An antibody at this site on a putative carboxymethylenebutenolidase from Synechocystis sp. faces mixed chemistry. Acidic and basic side chains sit among hydrophobic ones on helices and loops, and covering the oily groups risks cutting the charged ones off from water.

Target sequence: MTVDIKTTLVTIPNQNLQIAGYLAEPVAVGQYPVVIVIQEIFGVNSHIRDVTERVAKEGYVAIAPAIYQRQAPGFEEGYTPEGIEAGRKLKDQTSSAEILSDLEATIAYAQTLPNVKPEEVGLIGFCFGGWIVYLGASLPTVKATASFYGAGIPHWAPGTAEPPITYTDKIQGTLYAFFGLEDTSIPMADTEQIEQALTKYQVNHKIFRYPGADHGFFCDQRASYNAEAAADAWQKVKQLFQTELK

Starting antibody Fv: VH: QVQLVQSGAEVKKPGSSVKVSCKASGGTFSSYTINWVRQAPGQGLEWMGGIIPIYGTANYAQKFQGRVTITADKSTSTAYMELSSLRSEDTAVYYCARDKYDIWSGYSGMDVWGQGTTVTVSS VL: QSVLTQPPSASGTPGQRVTISCSGSSSNIGSDTVNWYQQLPGTAPKLLIYDNNQRPSGVPDRFSGSKSGTSASLAISGLQSEDEADYYCAAWDDSLSGVVFGGGIKLTVL

In silico complex, binder last:
Amino acid sequence: MTVDIKTTLVTIPNQNLQIAGYLAEPVAVGQYPVVIVIQEIFGVNSHIRDVTERVAKEGYVAIAPAIYQRQAPGFEEGYTPEGIEAGRKLKDQTSSAEILSDLEATIAYAQTLPNVKPEEVGLIGFCFGGWIVYLGASLPTVKATASFYGAGIPHWAPGTAEPPITYTDKIQGTLYAFFGLEDTSIPMADTEQIEQALTKYQVNHKIFRYPGADHGFFCDQRASYNAEAAADAWQKVKQLFQTELK
Amino acid sequence: QVQLVQSGAEVKKPGSSVKVSCKASGGTFSSYTINWVRQAPGQGLEWMGGIIPIYGTANYAQKFQGRVTITADKSTSTAYMELSSLRSEDTAVYYCARDKYDIWSGYSGMDVWGQGTTVTVSS
Amino acid sequence: QSVLTQPPSASGTPGQRVTISCSGSSSNIGSDTVNWYQQLPGTAPKLLIYDNNQRPSGVPDRFSGSKSGTSASLAISGLQSEDEADYYCAAWDDSLSGVVFGGGIKLTVL
């Protein structure tokens, strides 16, 4: 059963940086776990705001930080070739260290909110955000991670940083990873490497692979949407957060 | 290795439309931008627009906005370019070309080209 | 008028080094990678250089690219008769939100 929510534009301080954030939270008085919602390459756009609201309606304080705050404040794009080119340039200008620092700042900000349980942190992210939340799962405060079609987890990082798979031994929470079998940006071998790493380091995990689903299958605002895969994946996300975030 | 095979030559009258197809085989189609580039006789290359088949979204060069429609059919791995209100100046070879990298890795030029489709506009 | 400017022609003799220029702006070459295409008569263009200076598999190392500011260059060392072709520079243009080409340069090998 979903709950009534309110939404707010917030500013998340990280030393001298002021990170724009989209906050959605239940209106009812209570203490709620926090879920950080991480953008694709397109910024905190209408899809990411929709997901942030959907998470909050399930009884969480949900917050989406602007990952591109250093590169392009206010950046938001759609799913055209022009939007992809702009978003990819910004992705390649990011830093793994800065992304981790901004995730920590977002957690710290959420913990100042009077309706947040301070020890209950979940992550959910899509595409580039799937990559980011896998990396962010290495933070010791993260209890639950939903990584959707995260490309490059085994073999890509900006600059000279190590790819997120090399952080797998630091993951203490539960991680669910979601992939479409038609997604050519993420070959089957990559998903197998991820599964092998999670098994090797004894991370509590599940890998969901969806026949007929392609990159971006969760987004109902573009042609890649796969309603059956998206519905199943959402049920798995709800179960994950209900189990791991008290 | 991916190959792009285009539909055959067309002879059209002024004022009509043409729809050129571009079928991909032997490789990945849906997660790459498919571009359309034309070349009038004795002239240079001119980008018309592109589409990302996985998302079904296209962008167009301003010169062609309103006359060109670019679409894709993921189930057949085929992209289409339709140019309407044809004029004699639209006589050209029309190429489809796939970006070198998929949508994750970034634009870096077009490394796979179709053989070209000659469209002749004459009365 | 092409957004990127190339001279209309160039020539050289076998064994020479030739340099082909391409001039753009801050909205294209100045902020995005440059790509080069070779087009032999009657054929589709072929990607020759990507990411300013990288060669696809199968392109000889006597082809090299460079970029400085809003300008780019294609150099061909050890010129051969089969290098006679049209050469195009290209880049993404942020202000036009699309791909722009140079006007092309006809290289003649004498």

Numbering is sequential along each chain, and residues with no heavy-chain or light-chain label belong to the target. All structures and outcomes here are computed, not measured. Each mutant is compared with the parent, the best design so far.

## Mutant 1

Q: Heavy-chain Y55 rests against target Y79, I84, R222 and S224, and heavy-chain W104 against K91, C127, F128, A151 and W156. Light-chain S31 grazes K89, and light-chain W92 meets E82 and E85. What follows from heavy-chain Y55I and W104D with light-chain S31E and W92K?

A: Predicted affinity is far lower. The model finds no reliable placement, plausibly because three aromatic contact residues disappear together.

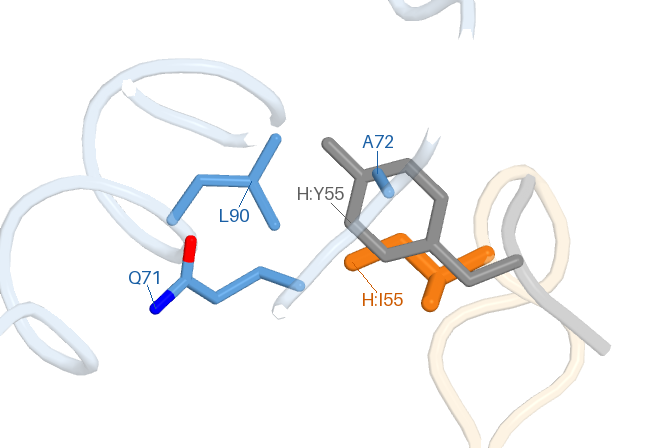
Heavy-chain Y55I, with the old binder overlaid on the new pose, shows the old side chain in gray, the new in orange and target Q71, A72 and L90 in blue. Each close-up shows one of several predicted models, with close polar atoms joined by dashes; the text follows the consensus of the predictions, so the two can differ.

## Mutant 2

Q: In the heavy chain, T33 touches target P81, G50 grazes it, and Y55 and I103 both contact target I84. What do heavy-chain T33Y, G50A, Y55F and I103F do?

A: Predicted affinity is far higher, and this becomes the parent. Heavy-chain Y33 adds a hydrogen bond to E85, heavy-chain F55 gains F42, and heavy-chain F103 reaches C127 and H215. Nonpolar rings probably fill these spaces better, though no edit can be credited alone.

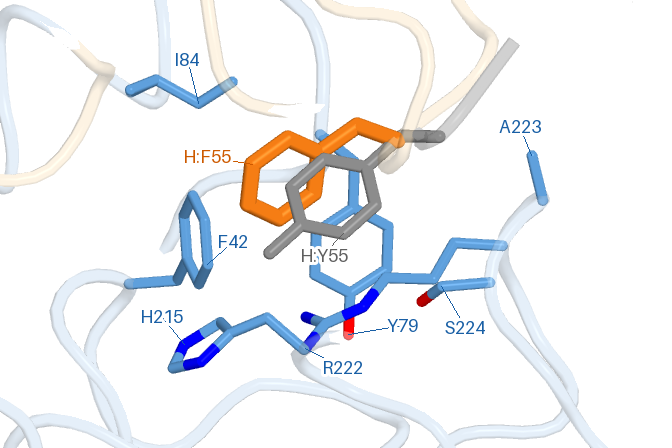
Heavy-chain Y55F is shown with target F42, Y79, I84 and R222.

## Mutant 3

Q: Heavy-chain A50 grazes P81, heavy-chain T57 touches T80, and heavy-chain Y101 has no lasting contact. How do heavy-chain A50G, T57N and Y101T fare?

A: The mutant is less likely to bind, by the model. Heavy-chain N57 adds Y79, but heavy-chain Y33 and light-chain W92 lose P81, which may outweigh that gain.

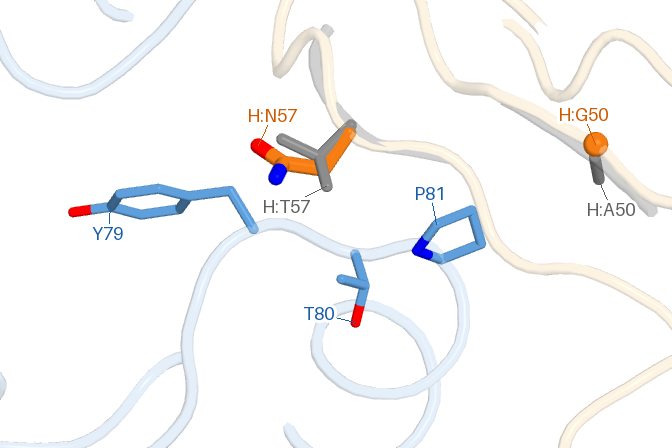
Heavy-chain T57N and A50G appear beside target Y79, T80 and P81.

## Mutant 4

Q: Heavy-chain A50 and N59 border P81, heavy-chain S105 grazes R88, and the backbone of heavy-chain Y107 hydrogen-bonds to E85. What about heavy-chain A50L, N59R, S105D and Y107K?

A: Predicted affinity falls sharply. Heavy-chain R59 and K107 form salt bridges with E82 and E85 respectively, but the lysine also approaches positive R88. Repulsion and lost packing on T184 and D214 may contribute.

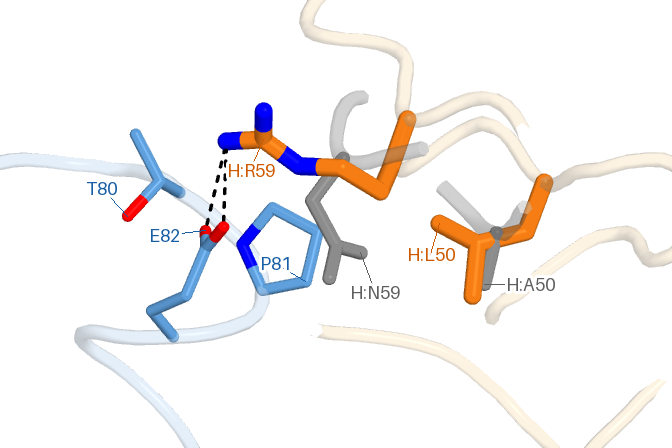
Heavy-chain N59R and A50L are shown with target T80, P81 and E82.

## Mutant 5

Q: Heavy-chain A50 skims P81, while heavy-chain Y107 bonds to E85 through its backbone. What comes of heavy-chain A50G and Y107W?

A: Predicted affinity is about unchanged, so the parent stays. The tryptophan only brushes E85 and R88, suggesting that its larger ring finds little use.

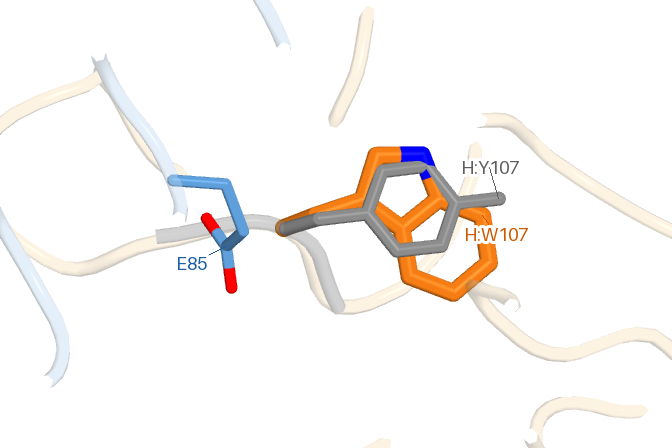
Heavy-chain Y107W appears with target E85.

## Mutant 6

Q: Heavy-chain A50, I51 and A58 graze P81. Light-chain D32 pairs with K89, and light-chain S97 hydrogen-bonds to E82. How do heavy-chain A50L, I51R and A58F fare with light-chain D32E and S97L?

A: By the model, binding is much less likely. No dependable pose emerges, although three bulkier side chains might crowd CDR-H2.

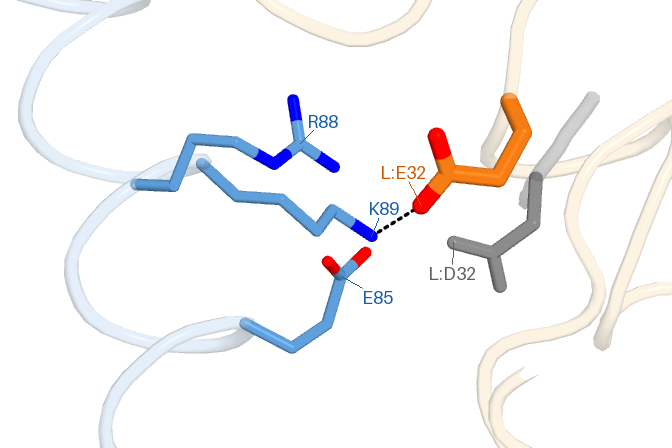
Light-chain D32E is shown with target E85, R88 and K89.

## Mutant 7

Q: Heavy-chain S31 hydrogen-bonds to T184, heavy-chain A50 skims P81, and heavy-chain W104 occupies the pocket around C127. Heavy-chain Y101 and light-chain V99 lack stable contacts. What do heavy-chain S31N, A50G, Y101T and W104F do with light-chain V99Y?

A: Predicted affinity is higher, and all five edits carry forward. Heavy-chain N31 and D102 now hydrogen-bond to S185, while the smaller heavy-chain F104 gives up F128 and W156. The new bonds may help, but their contribution is not isolated.

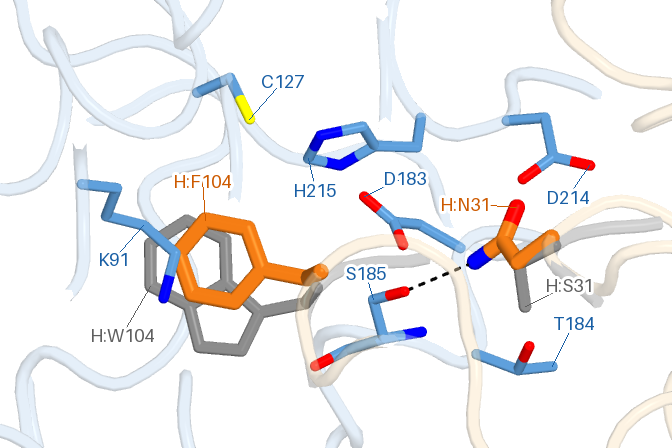
Heavy-chain W104F and S31N appear with target K91, C127, T184 and S185.

## Mutant 8

Q: In CDR-H3, heavy-chain K100 has no lasting contact, heavy-chain F104 meets K91, C127 and A151, and heavy-chain S105 grazes R88. What follows from heavy-chain K100R, F104Y and S105T?

A: Predicted affinity is lower. The tyrosine adds I41 and F128, but contacts elsewhere with T80, D214 and S224 are lost. The responsible edit is unclear.

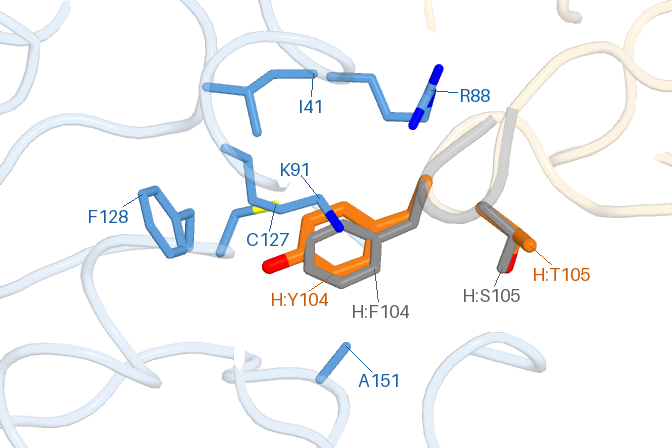
Heavy-chain F104Y and S105T are shown with target I41, R88, K91 and F128.

## Mutant 9

Q: Heavy-chain I54 lies against D214 and H215, and light-chain D32 pairs with K89 near E85. What about heavy-chain I54Y with light-chain D32E?

A: This mutant is far less likely to bind, by the model. Light-chain E32 adds a salt bridge to R88, but heavy-chain Y54 leaves D214 and H215. Its ring may fit poorly against these loops.

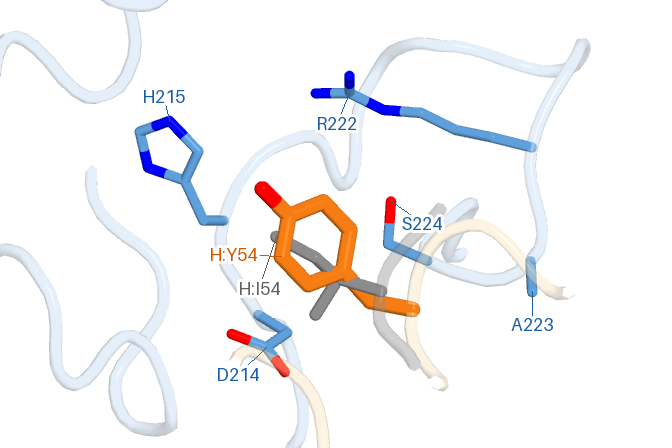
Heavy-chain I54Y appears beside target D214, H215 and S224.

## Mutant 10

Q: Heavy-chain F55 nestles among F42, Y79, I84 and R222, and heavy-chain G56 grazes A223. How do heavy-chain F55D and G56W fare?

A: Predicted affinity is much lower. The aspartate pairs with R222 but loses F42 and I84, while the tryptophan leans on A223. A salt bridge seems a poor substitute for hydrophobic packing here, and replacing glycine may also strain the loop.

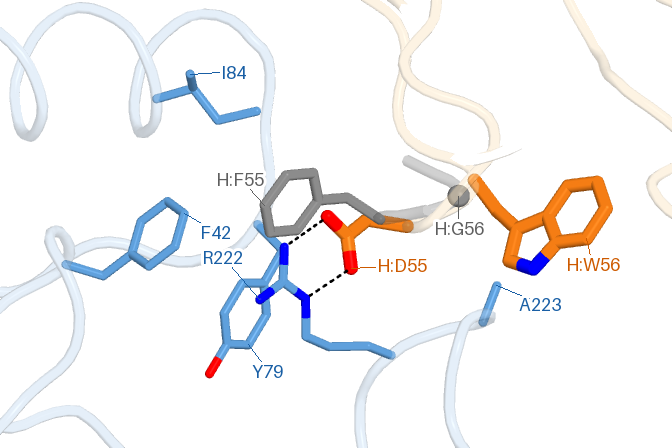
Heavy-chain F55D and G56W are shown with target F42, I84, R222 and A223.

## Mutant 11

Q: Heavy-chain F103 contacts I41, I84 and H215, and heavy-chain F104 contacts K91, C127 and A151. What do heavy-chain F103W and F104Y do?

A: The model rates binding about equally likely, and the parent stays. Heavy-chain W103 trades I41 for a backbone hydrogen bond to R88, and heavy-chain Y104 gains no partners. Gains and losses may cancel.

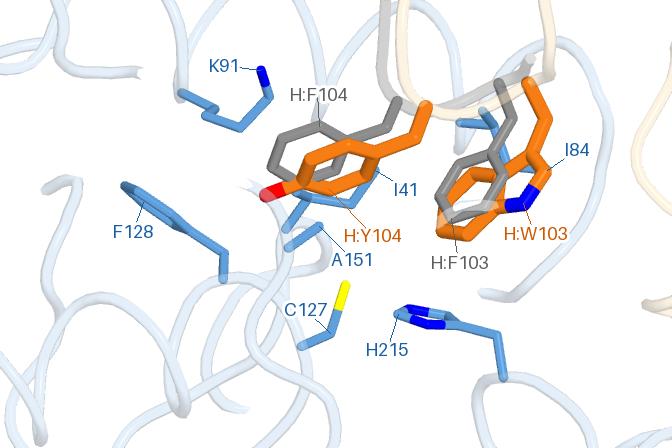
Heavy-chain F104Y and F103W appear with target I41, I84, C127 and H215.

## Mutant 12

Q: Heavy-chain F104 sits by K91, C127 and A151, while light-chain D51 makes no stable contact. What comes of heavy-chain F104Y with light-chain D51E?

A: Predicted affinity is higher, making this the parent. The tyrosine adds I41 and F128, and light-chain E51 remains unengaged. Fuller packing is a plausible reason, but mutants 8 and 11 suggest that any benefit depends on the accompanying edits.

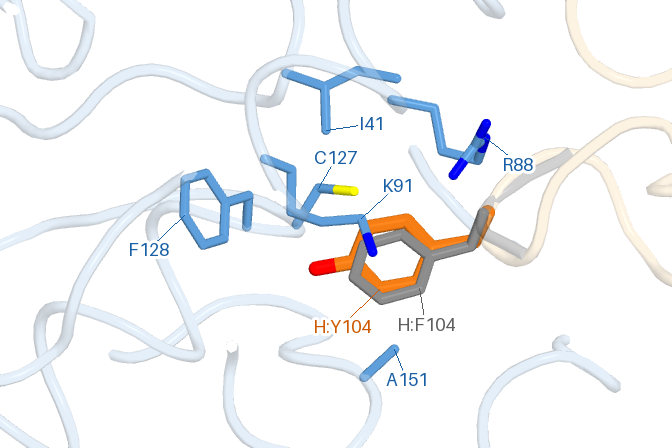
Heavy-chain F104Y is shown with target I41, K91, C127 and F128.

## Mutant 13

Q: Heavy-chain I54 touches D214 and shares a backbone hydrogen bond with S224. Light-chain D94 forms a salt bridge with K89. What about heavy-chain I54T and light-chain D94W?

A: Binding becomes far less likely, by the model. There is no trustworthy pose to inspect, but losing hydrophobic surface, a charge pair or both could be responsible.

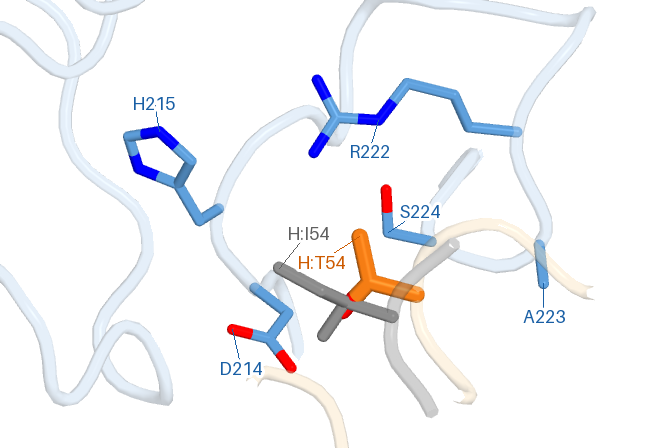
Heavy-chain I54T appears with target D214, H215 and S224.

## Mutant 14

Q: Heavy-chain F55 contacts F42, Y79, I84 and R222. What does heavy-chain F55Y do alone?

A: Predicted affinity is far lower, with no reliable pose. The added hydroxyl may be hard to accommodate near F42. The starting design does dock with tyrosine here, so the size of the penalty probably depends on the surrounding residues.

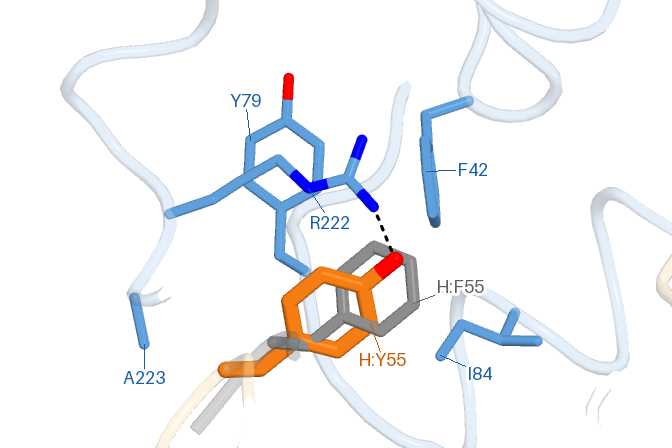
Heavy-chain F55Y is shown with target F42, Y79, I84 and R222.

## Mutant 15

Q: Heavy-chain T57 touches T80, and light-chain E51 has no lasting partner. How do heavy-chain T57S and light-chain E51D fare?

A: Predicted affinity holds about level, and the parent stays. Serine keeps the T80 contact, so the methyl group seems dispensable. The tolerated light-chain reversal points to heavy-chain F104Y as the likelier source of mutant 12's gain.

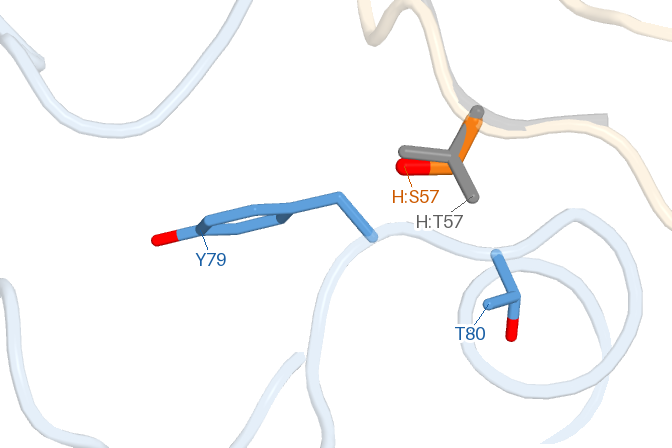
Heavy-chain T57S appears beside target Y79 and T80.

## What the target wants

Mutant 12 is the best design overall, with far higher predicted affinity than the start. It carries heavy-chain S31N, T33Y, Y55F, Y101T, I103F and W104Y, plus light-chain D51E and V99Y.

Final sequence: VH: QVQLVQSGAEVKKPGSSVKVSCKASGGTFSNYYINWVRQAPGQGLEWMGGIIPIFGTANYAQKFQGRVTITADKSTSTAYMELSSLRSEDTAVYYCARDKTDFYSGYSGMDVWGQGTTVTVSS VL: QSVLTQPPSASGTPGQRVTISCSGSSSNIGSDTVNWYQQLPGTAPKLLIYENNQRPSGVPDRFSGSKSGTSASLAISGLQSEDEADYYCAAWDDSLSGYVFGGGIKLTVL

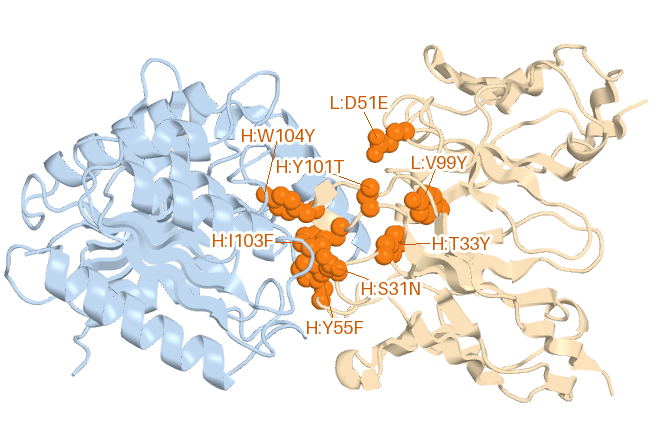
The final complex shows the target in pale blue, the binder in pale orange and side chains that differ from the start as orange spheres.

The predictions favor an aromatic core: heavy-chain F55 against F42, Y79 and I84, heavy-chain F103 against I41 and H215, and heavy-chain Y104 beside C127 and F128. Only the preference for heavy-chain F55 is tested alone. Around this core, the favored design has heavy-chain Y33 on P81, aliphatic heavy-chain I54 on D214, polar heavy-chain N31 and D102 bonding to S185, and acidic light-chain D32 and D94 pairing with K89.

They disfavor a hydroxyl or negative charge at heavy-chain position 55. Less certainly, since those edits come in groups, they argue against replacing heavy-chain I54 or crowding CDR-H2. New salt bridges do not raise predicted affinity in the mutants that also lose established packing.